# Side-chain replacements in a nanobody against a putative pre-16S rRNA nuclease

The target was a bacterial putative pre-16S rRNA nuclease.

Target sequence: MIVLALDPGSRRVGVALSDPGGSFAFPQPPIEVTAGDGHLAAIARLVAERQVERIVVGLPIGLDGREGPAAKSARRFAAAVERATGRPVELFDERFTTTQAHREMIAAGRKRKHRRGAVDSAAAALLLESWLAARQEPHP

Starting nanobody, numbered sequentially along the chain: EVQLVESGGGLVQAGGSLRLFCAASGFPVGFHMMAWLRQAPGKRREWVALILILGRTRYADSVKDRFTISRDNAKNTVSLQMNSLKPEDTAIYFCARAITYDEWLWGQGTQVTVSS

Predicted structure:
């Protein structure tokens, strides 16, 4: 199954797609956020063109298990995406998506001269790879 | 400009070892699935080893337990350690970055020749 991961930001939505077998995560060009919800239409087109079966959105819960404004914003975004695409959207707890080392690598990359789109989808790809790994039972 | 440059190829005796390097520019290797592939004369290009974004690795059965893919995010490089080399490992070896499951960015390749 092809799975789409979305990492919403204020200016861009990070994008990652799986392969048809659902084994690997591939960062894609981000989608720009526009007035009038043009980014939701762009997401719907991507879903139709790539035959996406499931969508994953990161749920940013604090380490104490509490939901703040970012988690509420993610839930609103997920609902909007579900309406726009007609596909099931899963919120995936970001506390389970990356190691501390990977989080630090993303943060360091965003602070350096890598403000371009190459880094914008890194978080979506890490989210998707983590989600795929959690669903693949690695034990015999 | 996105670019992959392989190095470290050469002539080696069967049973020997060789380490290949891939220098990447224009993107951080730690945020992409990276691979080594090879193409022997008259054969199709085949995958050899993968390293996923989170660092898990996969290997073709023909090289499992002999080859090791690794990544150095600080130097922005990917390496392939090749041990117990056989004549059938003779090929041009390519470093690759996945764009999609069926679209890859390739380097120019480096020749590995294993003599008996």
């Amino acid at each position: 199954m092809i799975v789409l991961a979305l990492d919403p930001g204020s200016r861009r939505v990070g994008v990652a797609l799986s392969d048809p077998g659902g084994s690997f995560a591939f960062p894609q060009p981000p989608i720009e956020v526009t007035a009038g919800d043009g980014h939701l239409a762009a997401i719907a087109r991507l879903v139709a063109e790539r035959q996406v079966e499931r969508i994953v959105v990161g749920l940013p819960i604090g380490l104490d298990g509490r939901e703040g404004p970012a988690a509420k914003s993610a839930r609103r975004f997920a609902a909007a995406v579900e309406r726009a695409t007609g596909r099931p959207v899963e919120l995936f707890d970001e506390r389970f998506t990356t190691t501390q080392a990977h989080r630090e690598m993303i943060a360091a990359g965003r602070k350096r001269k890598h403000r371009r789109g190459a880094v914008d989808s890194a978080a979506a790809a890490l989210l998707l790879e983590s989600w795929l790994a959690a669903r693949q039972e690695p034990h015999p | 400009e996105v670019q992959l440059v392989e190095s470290g190829g050469g002539l080696v005796q069967a049973g020997g070892s060789l380490r290949l390097f891939c220098a990447a520019s224009g993107f951080p290797v730690g945020f992409h699935m990276m691979a080594w592939l090879r193409q022997a004369p008259g054969k199709r290009r085949e995958w050899v080893a993968l390293i996923l974004i989170l660092g898990r690795t996969r290997y073709a059965d023909s090289v499992k337990d002999r080859f090791t893919i690794s990544r150095d995010n600080a130097k922005n490089t990917v390496s392939l350690q090749m041990n117990s080399l056989k004549p059938e490992d003779t090929a041009i070896y390519f470093c690759a970055r996945a764009i999609t499951y069926d679209e890859w960015l390739w380097g120019q390749g480096t020749q590995v020749t294993v003599s008996s």

All structures and outcomes here came from computation, and no affinity was measured.

Candidate 1. The first replacement in the binder was Phe31 to Tyr, in CDR1, where Phe had packed against target Met105, Ile106, Val119 and Ala122. In a word, the prediction was neutral, and the starting design remained the reference. Tyr kept these contacts except Met105, suggesting that either ring suited this nonpolar patch.

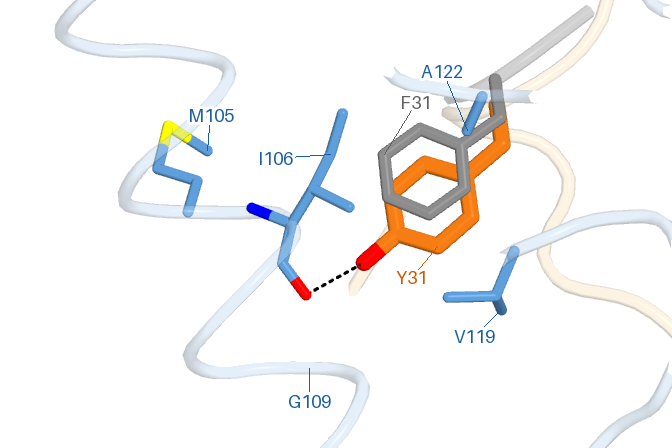
Phe31 to Tyr near Met105, Ile106, Val119 and Ala122, with the old side chain gray, the new one orange and target residues blue. Only one of the repeated predictions is pictured each time, with dashes for its possible hydrogen bonds; the discussion ignores those that don't recur across predictions.

Candidate 2. Ala98 to Pro altered a CDR3 residue resting on target Phe26. Predicted recognition of the target was intact, and the reference stood. Pro met the same ring, apparently an equivalent small nonpolar partner.

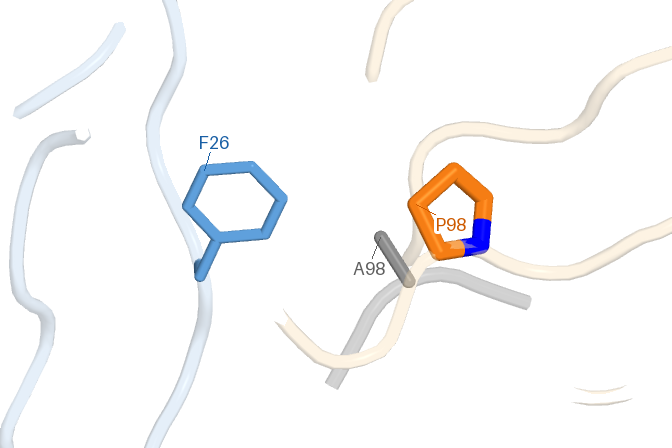
Ala98 to Pro beside target Phe26.

Candidate 3. Phe31 to Thr accompanied Ile53 to His and Leu54 to Ser in CDR2. Ile53 and Leu54 had covered target Leu126 and its neighbors, hydrogen-bonding through their backbones to Glu129. According to the prediction, this variant bound far worse than the reference. No reliable pose emerged, plausibly because so much hydrophobic surface had turned polar.

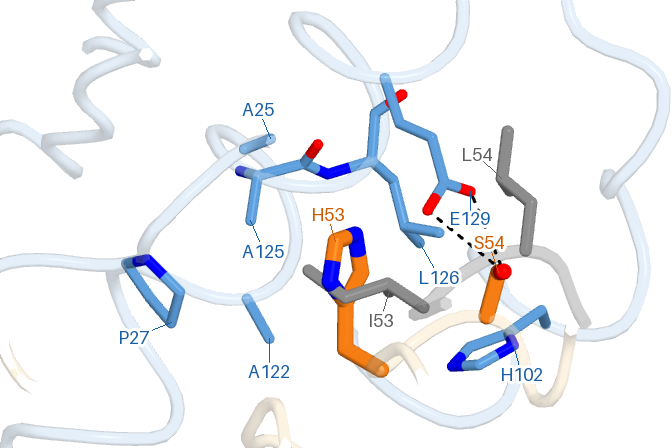
Ile53 to His and Leu54 to Ser near target His102, Leu126 and Glu129.

Candidate 4. Gly30 to Ser, Ile53 to Arg and Ala98 to Pro came together. Gly30 had grazed target Met105, Ile53 had packed on Ala125 and Leu126, and Ala98 on Phe26. Predicted binding was higher, and this became the reference. In a shifted pose, Arg53 kept that packing, formed a salt bridge with target Glu129 and hydrogen-bonded to the Ala25 backbone. Binder Thr100 and Tyr101 gained contacts with target Pro29 and Gln28, respectively. The new polar bonds may have helped, though Arg53 was never tested alone.

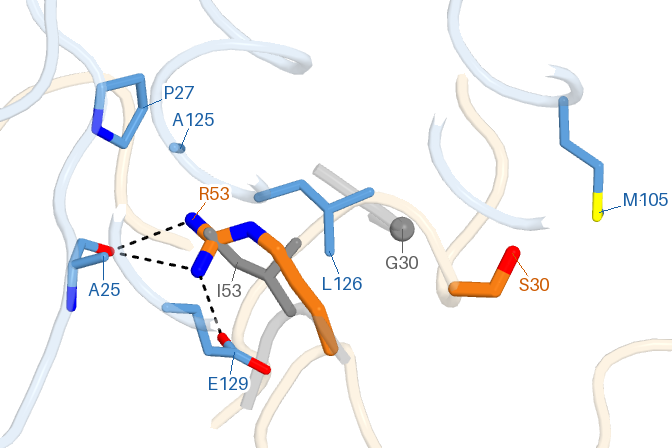
Ile53 to Arg and Gly30 to Ser near target Ala25, Met105 and Glu129.

Candidate 5. The replacements were Gly26 to Gln, Arg53 to Trp and Arg58 to Leu. Gly26 had made a backbone hydrogen bond to target His114, Arg53 had paired with Glu129, and Arg58 had lain on Phe24. Binding was expected to fall far below the reference. Leu58 retained its contact and Trp53 found nonpolar partners, but the bonds to target His114, Glu129, Ala25 and Gln28 disappeared, a likely cost.

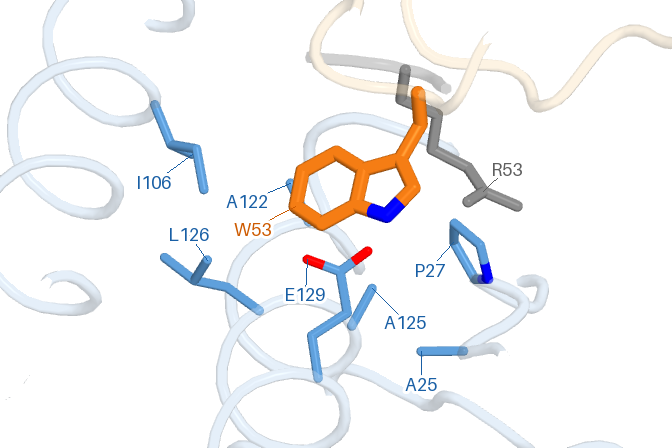
Arg53 to Trp near target Pro27, Ala122 and Leu126, with the old binder laid onto the new pose.

Candidate 6. Phe31 to Tyr, Arg53 to Ile and Tyr101 to Ile were combined. Phe31 had touched target Met105 and Ile106, Arg53 had bridged to Glu129, and Tyr101 had packed on Asp19 and Phe26. The computed verdict was better, making this the reference. Ile53 packed on target His102, Ala125, Leu126 and Glu129, Tyr31 reached Ala122, and Ile101 held Phe26 and the backbone bond to Gln28. The salt bridge was evidently dispensable, although no single replacement could be credited.

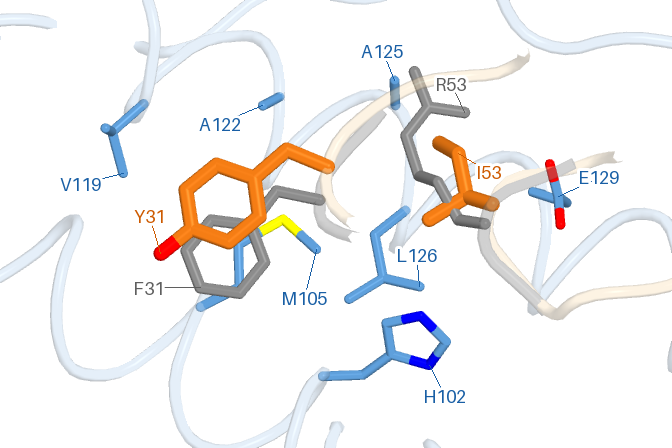
Arg53 to Ile and Phe31 to Tyr near target His102, Met105, Ala122 and Glu129.

Candidate 7. Met33 to Arg, Ile53 to Lys and Pro98 to Met changed residues lying on target Phe24 and Phe26, on Leu126, and on Phe26 and Pro27, respectively. Predicted recognition was far poorer, without a dependable pose. Charge against the aromatic rings was a plausible cause, since position 53 had already accepted a cation.

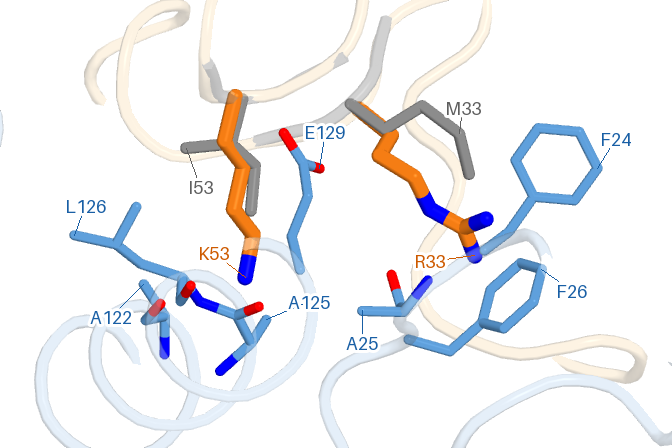
Ile53 to Lys and Met33 to Arg near target Phe24, Phe26 and Glu129, with the variant laid onto the earlier pose.

Candidate 8. This combined Tyr31 to Glu, Arg56 to Lys and Ile101 to Thr. Tyr31 had packed on target Met105 and Ala122, and Ile101 on Phe26, while Arg56 had no steady partner. The variant was predicted to bind worse than the reference. Glu31 paired with target Arg112 and Thr101 hydrogen-bonded to Gln28, but these bonds apparently could not offset the lost aromatic packing and binder Asp102's broken salt bridge with target Arg50.

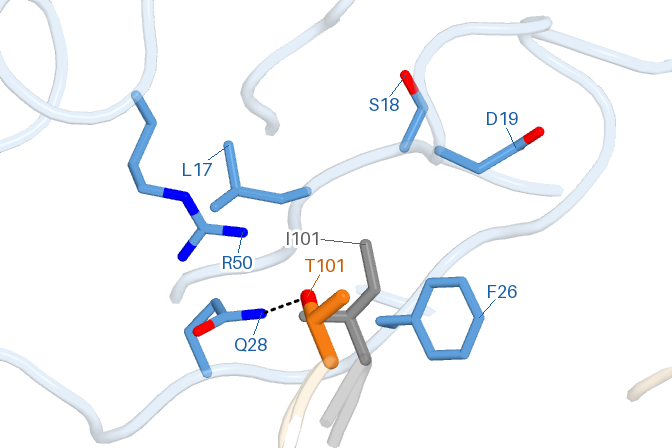
Ile101 to Thr near target Phe26, Gln28 and Arg50.

Candidate 9. Tyr31 to Phe came with Leu52 to Gly and Arg58 to Lys. Tyr31 had contacted target Met105 and Ala122, Leu52 had spanned Phe24 and Glu129, and Arg58 had touched Phe24. Computed binding was lower. Phe31 and Lys58 still packed, whereas Gly52 only brushed its partners, making the missing side chain the likeliest cause.

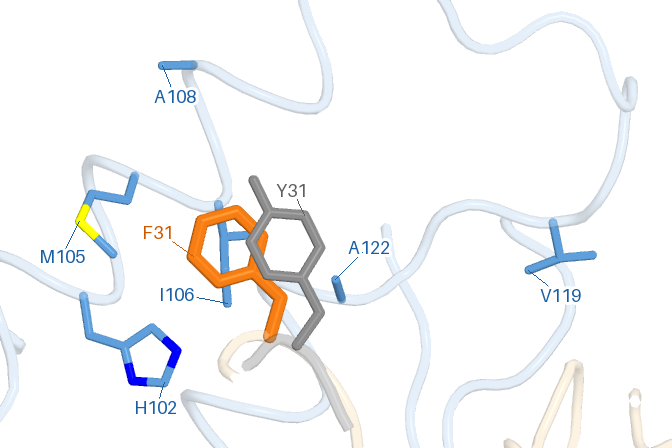
Tyr31 to Phe near target His102, Met105 and Ile106.

Candidate 10. Leu52 to Val alone shortened the side chain lying against target Phe24 and Glu129. Binding was expected to stay level with the reference, which was retained. Val kept both contacts, so a smaller branched group seemed sufficient.

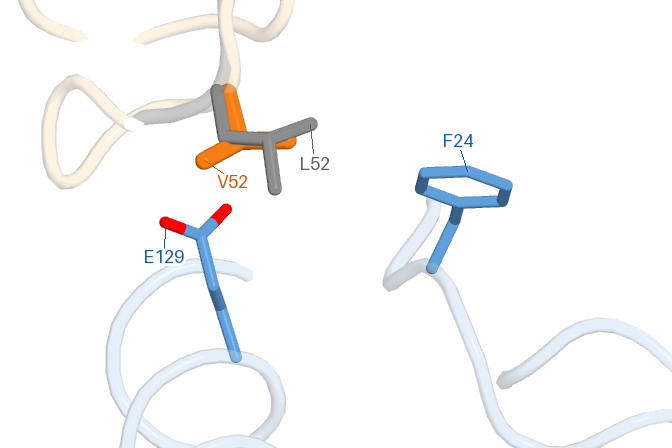
Leu52 to Val beside target Phe24 and Glu129.

Candidate 11. The replacements were Tyr31 to Lys, Ile99 to Leu and Asp102 to Glu. Tyr31 had lain on target Met105 and Ala122, Ile99 had grazed Pro27, and Asp102 had paired with Arg50. In short, the prediction was much worse, and the pose was uncertain. Exchanging the ring for a charge, the least conservative step, may have been responsible.

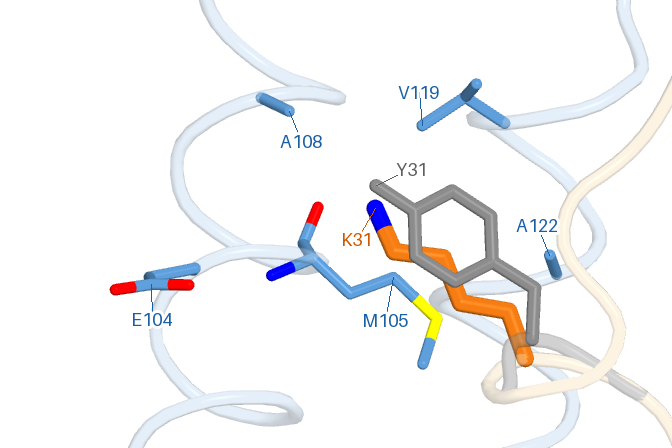
Tyr31 to Lys near target Met105, Val119 and Ala122, with the variant laid onto the earlier pose.

Candidate 12. Leu52 to Trp, Arg56 to Tyr and Arg58 to Glu all fell in CDR2, where Leu52 and Arg58 had shared target Phe24 and Arg56 had been free. Modelled recognition was much poorer, with no trustworthy pose. Trp may have crowded the site, and losing positive charge near target Glu129 and Glu137 may have compounded this.

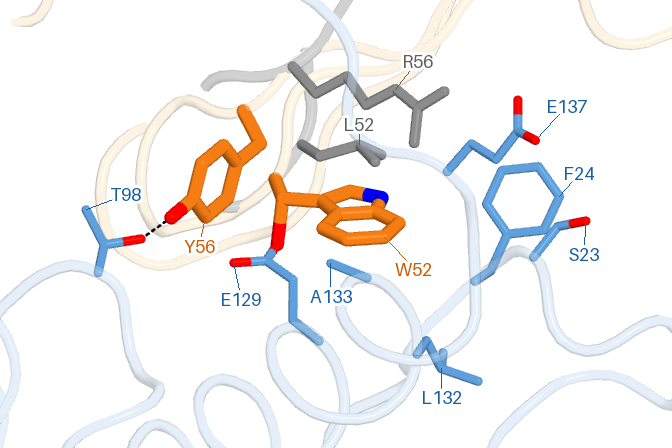
Leu52 to Trp and Arg56 to Tyr near target Phe24, Glu129 and Glu137.

Candidate 13. Leu52 to Arg, Ile53 to Ser and Trp104 to Glu altered residues packed on target Phe24, Leu126 and Phe26, respectively. By prediction, the variant bound far worse than the reference. It found no convincing pose, probably because polar groups now faced these hydrophobic surfaces.

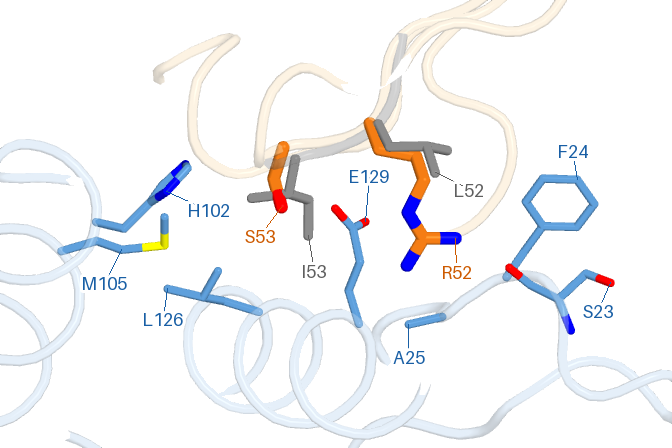
Ile53 to Ser and Leu52 to Arg near target Phe24, Leu126 and Glu129, with the variant laid onto the earlier pose.

Candidate 14. Arg56 to Lys accompanied Ile99 to Ser and Asp102 to His. Arg56 had lacked a stable contact, Ile99 had skimmed target Pro27, and Asp102 had bridged to Arg50. Predicted binding was much lower, and no pose was credible. His could not preserve the salt bridge, but such sparse contacts hardly explained so large a drop.

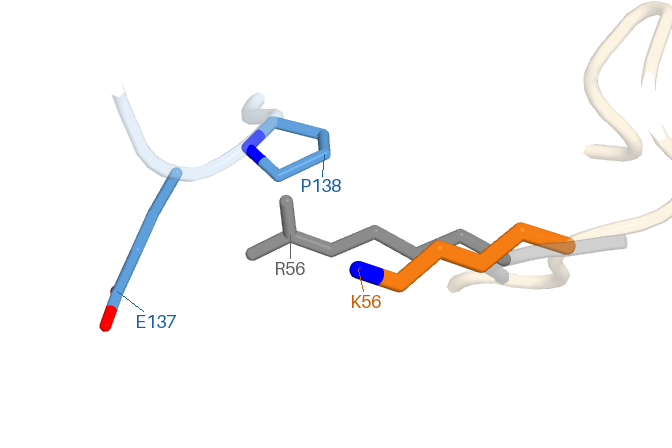
Arg56 to Lys near target Glu137 and Pro138.

Candidate 15. Tyr31 to Phe, His32 to Tyr and Leu52 to Gly were introduced together. Tyr31 had packed on target Met105 and Ala122, His32 had just reached Ala122, and Leu52 had met Phe24 and Glu129. Binding was expected to decrease relative to the reference. Tyr32 packed on target Pro27 and hydrogen-bonded to the Ala118 and Val119 backbones, but Gly52 again made little contact, possibly masking a benefit.

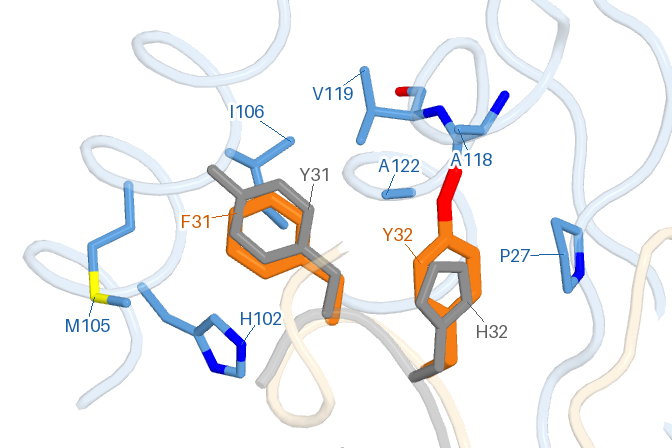
Tyr31 to Phe and His32 to Tyr near target Pro27, Ile106, Ala118 and Val119.

Candidate 16. Leu52 to Phe placed a ring where Leu had touched target Phe24 and Glu129. Put briefly, the prediction was far worse, with no reliable pose. This isolated replacement suggested that a space accepting Leu or Val could not accommodate an aromatic group.

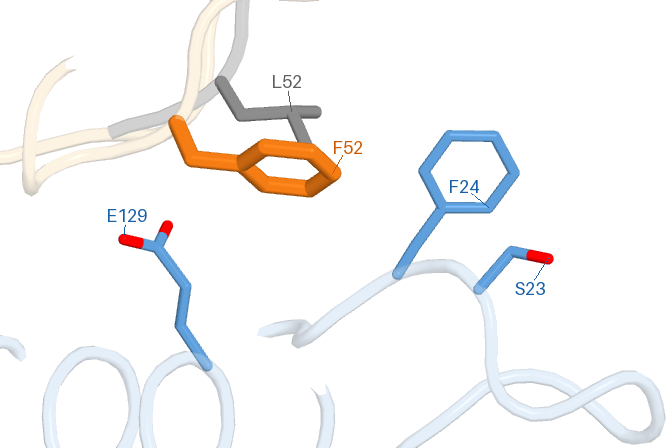
Leu52 to Phe beside target Ser23, Phe24 and Glu129.

Candidate 17. This joined His32 to Asn, Leu52 to Asn and Leu54 to Gly. His32 had grazed target Ala122, Leu52 had packed on Phe24 and Glu129, and Leu54 on Leu126, Glu129 and Ser130. Predicted recognition was poorer. The pose shifted, Asn32 had no steady partner, Asn52 left target Phe24, and binder positions 53 and 54 lost their backbone bonds to Glu129. The leucines had probably helped to seat the loop.

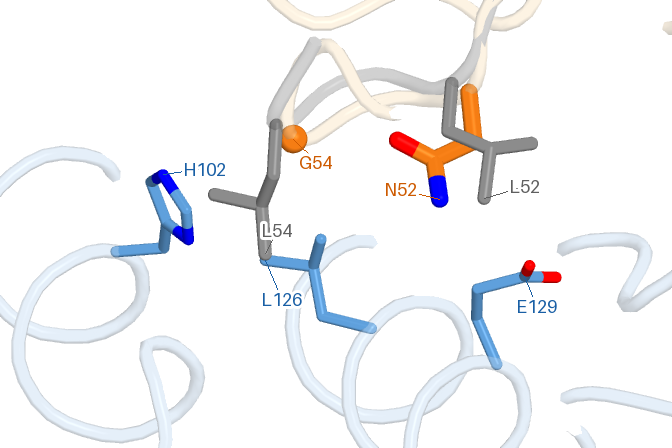
Leu54 to Gly and Leu52 to Asn near target His102, Leu126 and Glu129, with the old binder laid onto the new pose.

Candidate 18. His32 to Phe changed only the CDR1 residue in slight contact with target Ala122. According to the prediction, this variant bound better than the reference, and it took its place. Phe32 packed on target Pro27, Val119 and Ala122, while binder Tyr31 moved from Met105 to Ile106. The nonpolar ring probably filled a hydrophobic recess that His had left underused.

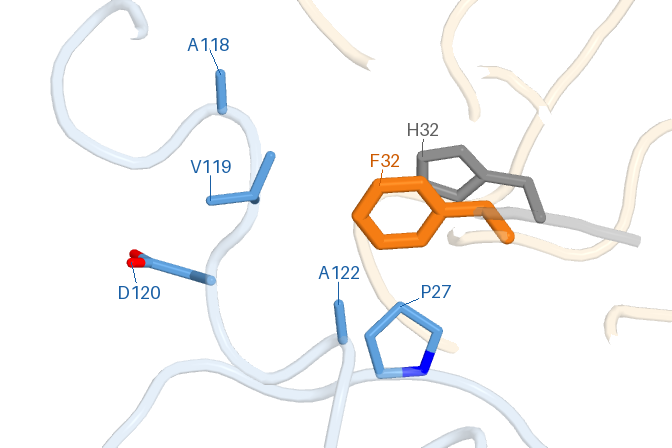
His32 to Phe near target Pro27, Val119 and Ala122.

Candidate 18 was the best design overall, with a confidently modelled interface and predicted binding far above the start. It carried Gly30 to Ser, Phe31 to Tyr, His32 to Phe, Ala98 to Pro and Tyr101 to Ile.

Final sequence: EVQLVESGGGLVQAGGSLRLFCAASGFPVSYFMMAWLRQAPGKRREWVALILILGRTRYADSVKDRFTISRDNAKNTVSLQMNSLKPEDTAIYFCARPITIDEWLWGQGTQVTVSS

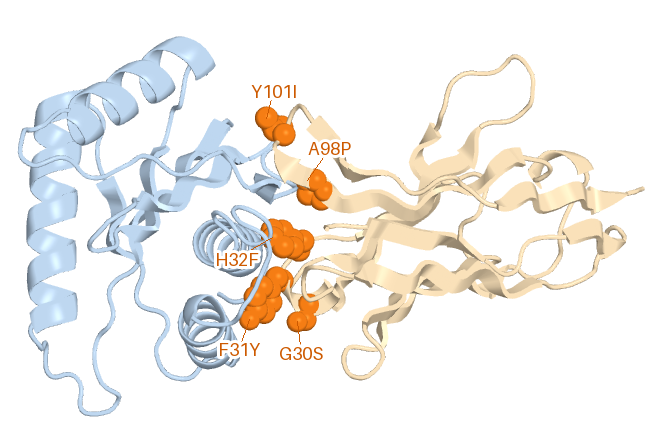
The final complex, with the target pale blue, the binder pale orange and side chains differing from the start as orange spheres.

The predictions favored a largely hydrophobic interface. Aromatic residues at binder positions 31 and 32, particularly Phe32, suited target Pro27, Ile106, Val119 and Ala122. Position 52 called for Leu or Val against target Phe24. Ile53 and Leu54 covered target Leu126 and bonded through their backbones to Glu129, although Arg also served at 53. Binder Met33, Pro98, Ile101 and Trp104 surrounded target Phe26, with Asp102 pairing with target Arg50 nearby. The clearest feature to avoid was an aromatic ring at 52. On weaker evidence from combined replacements, the predictions also disfavored Gly at 52, charge at 31 or 33, small or polar residues at 52 and 54, and loss of Asp102.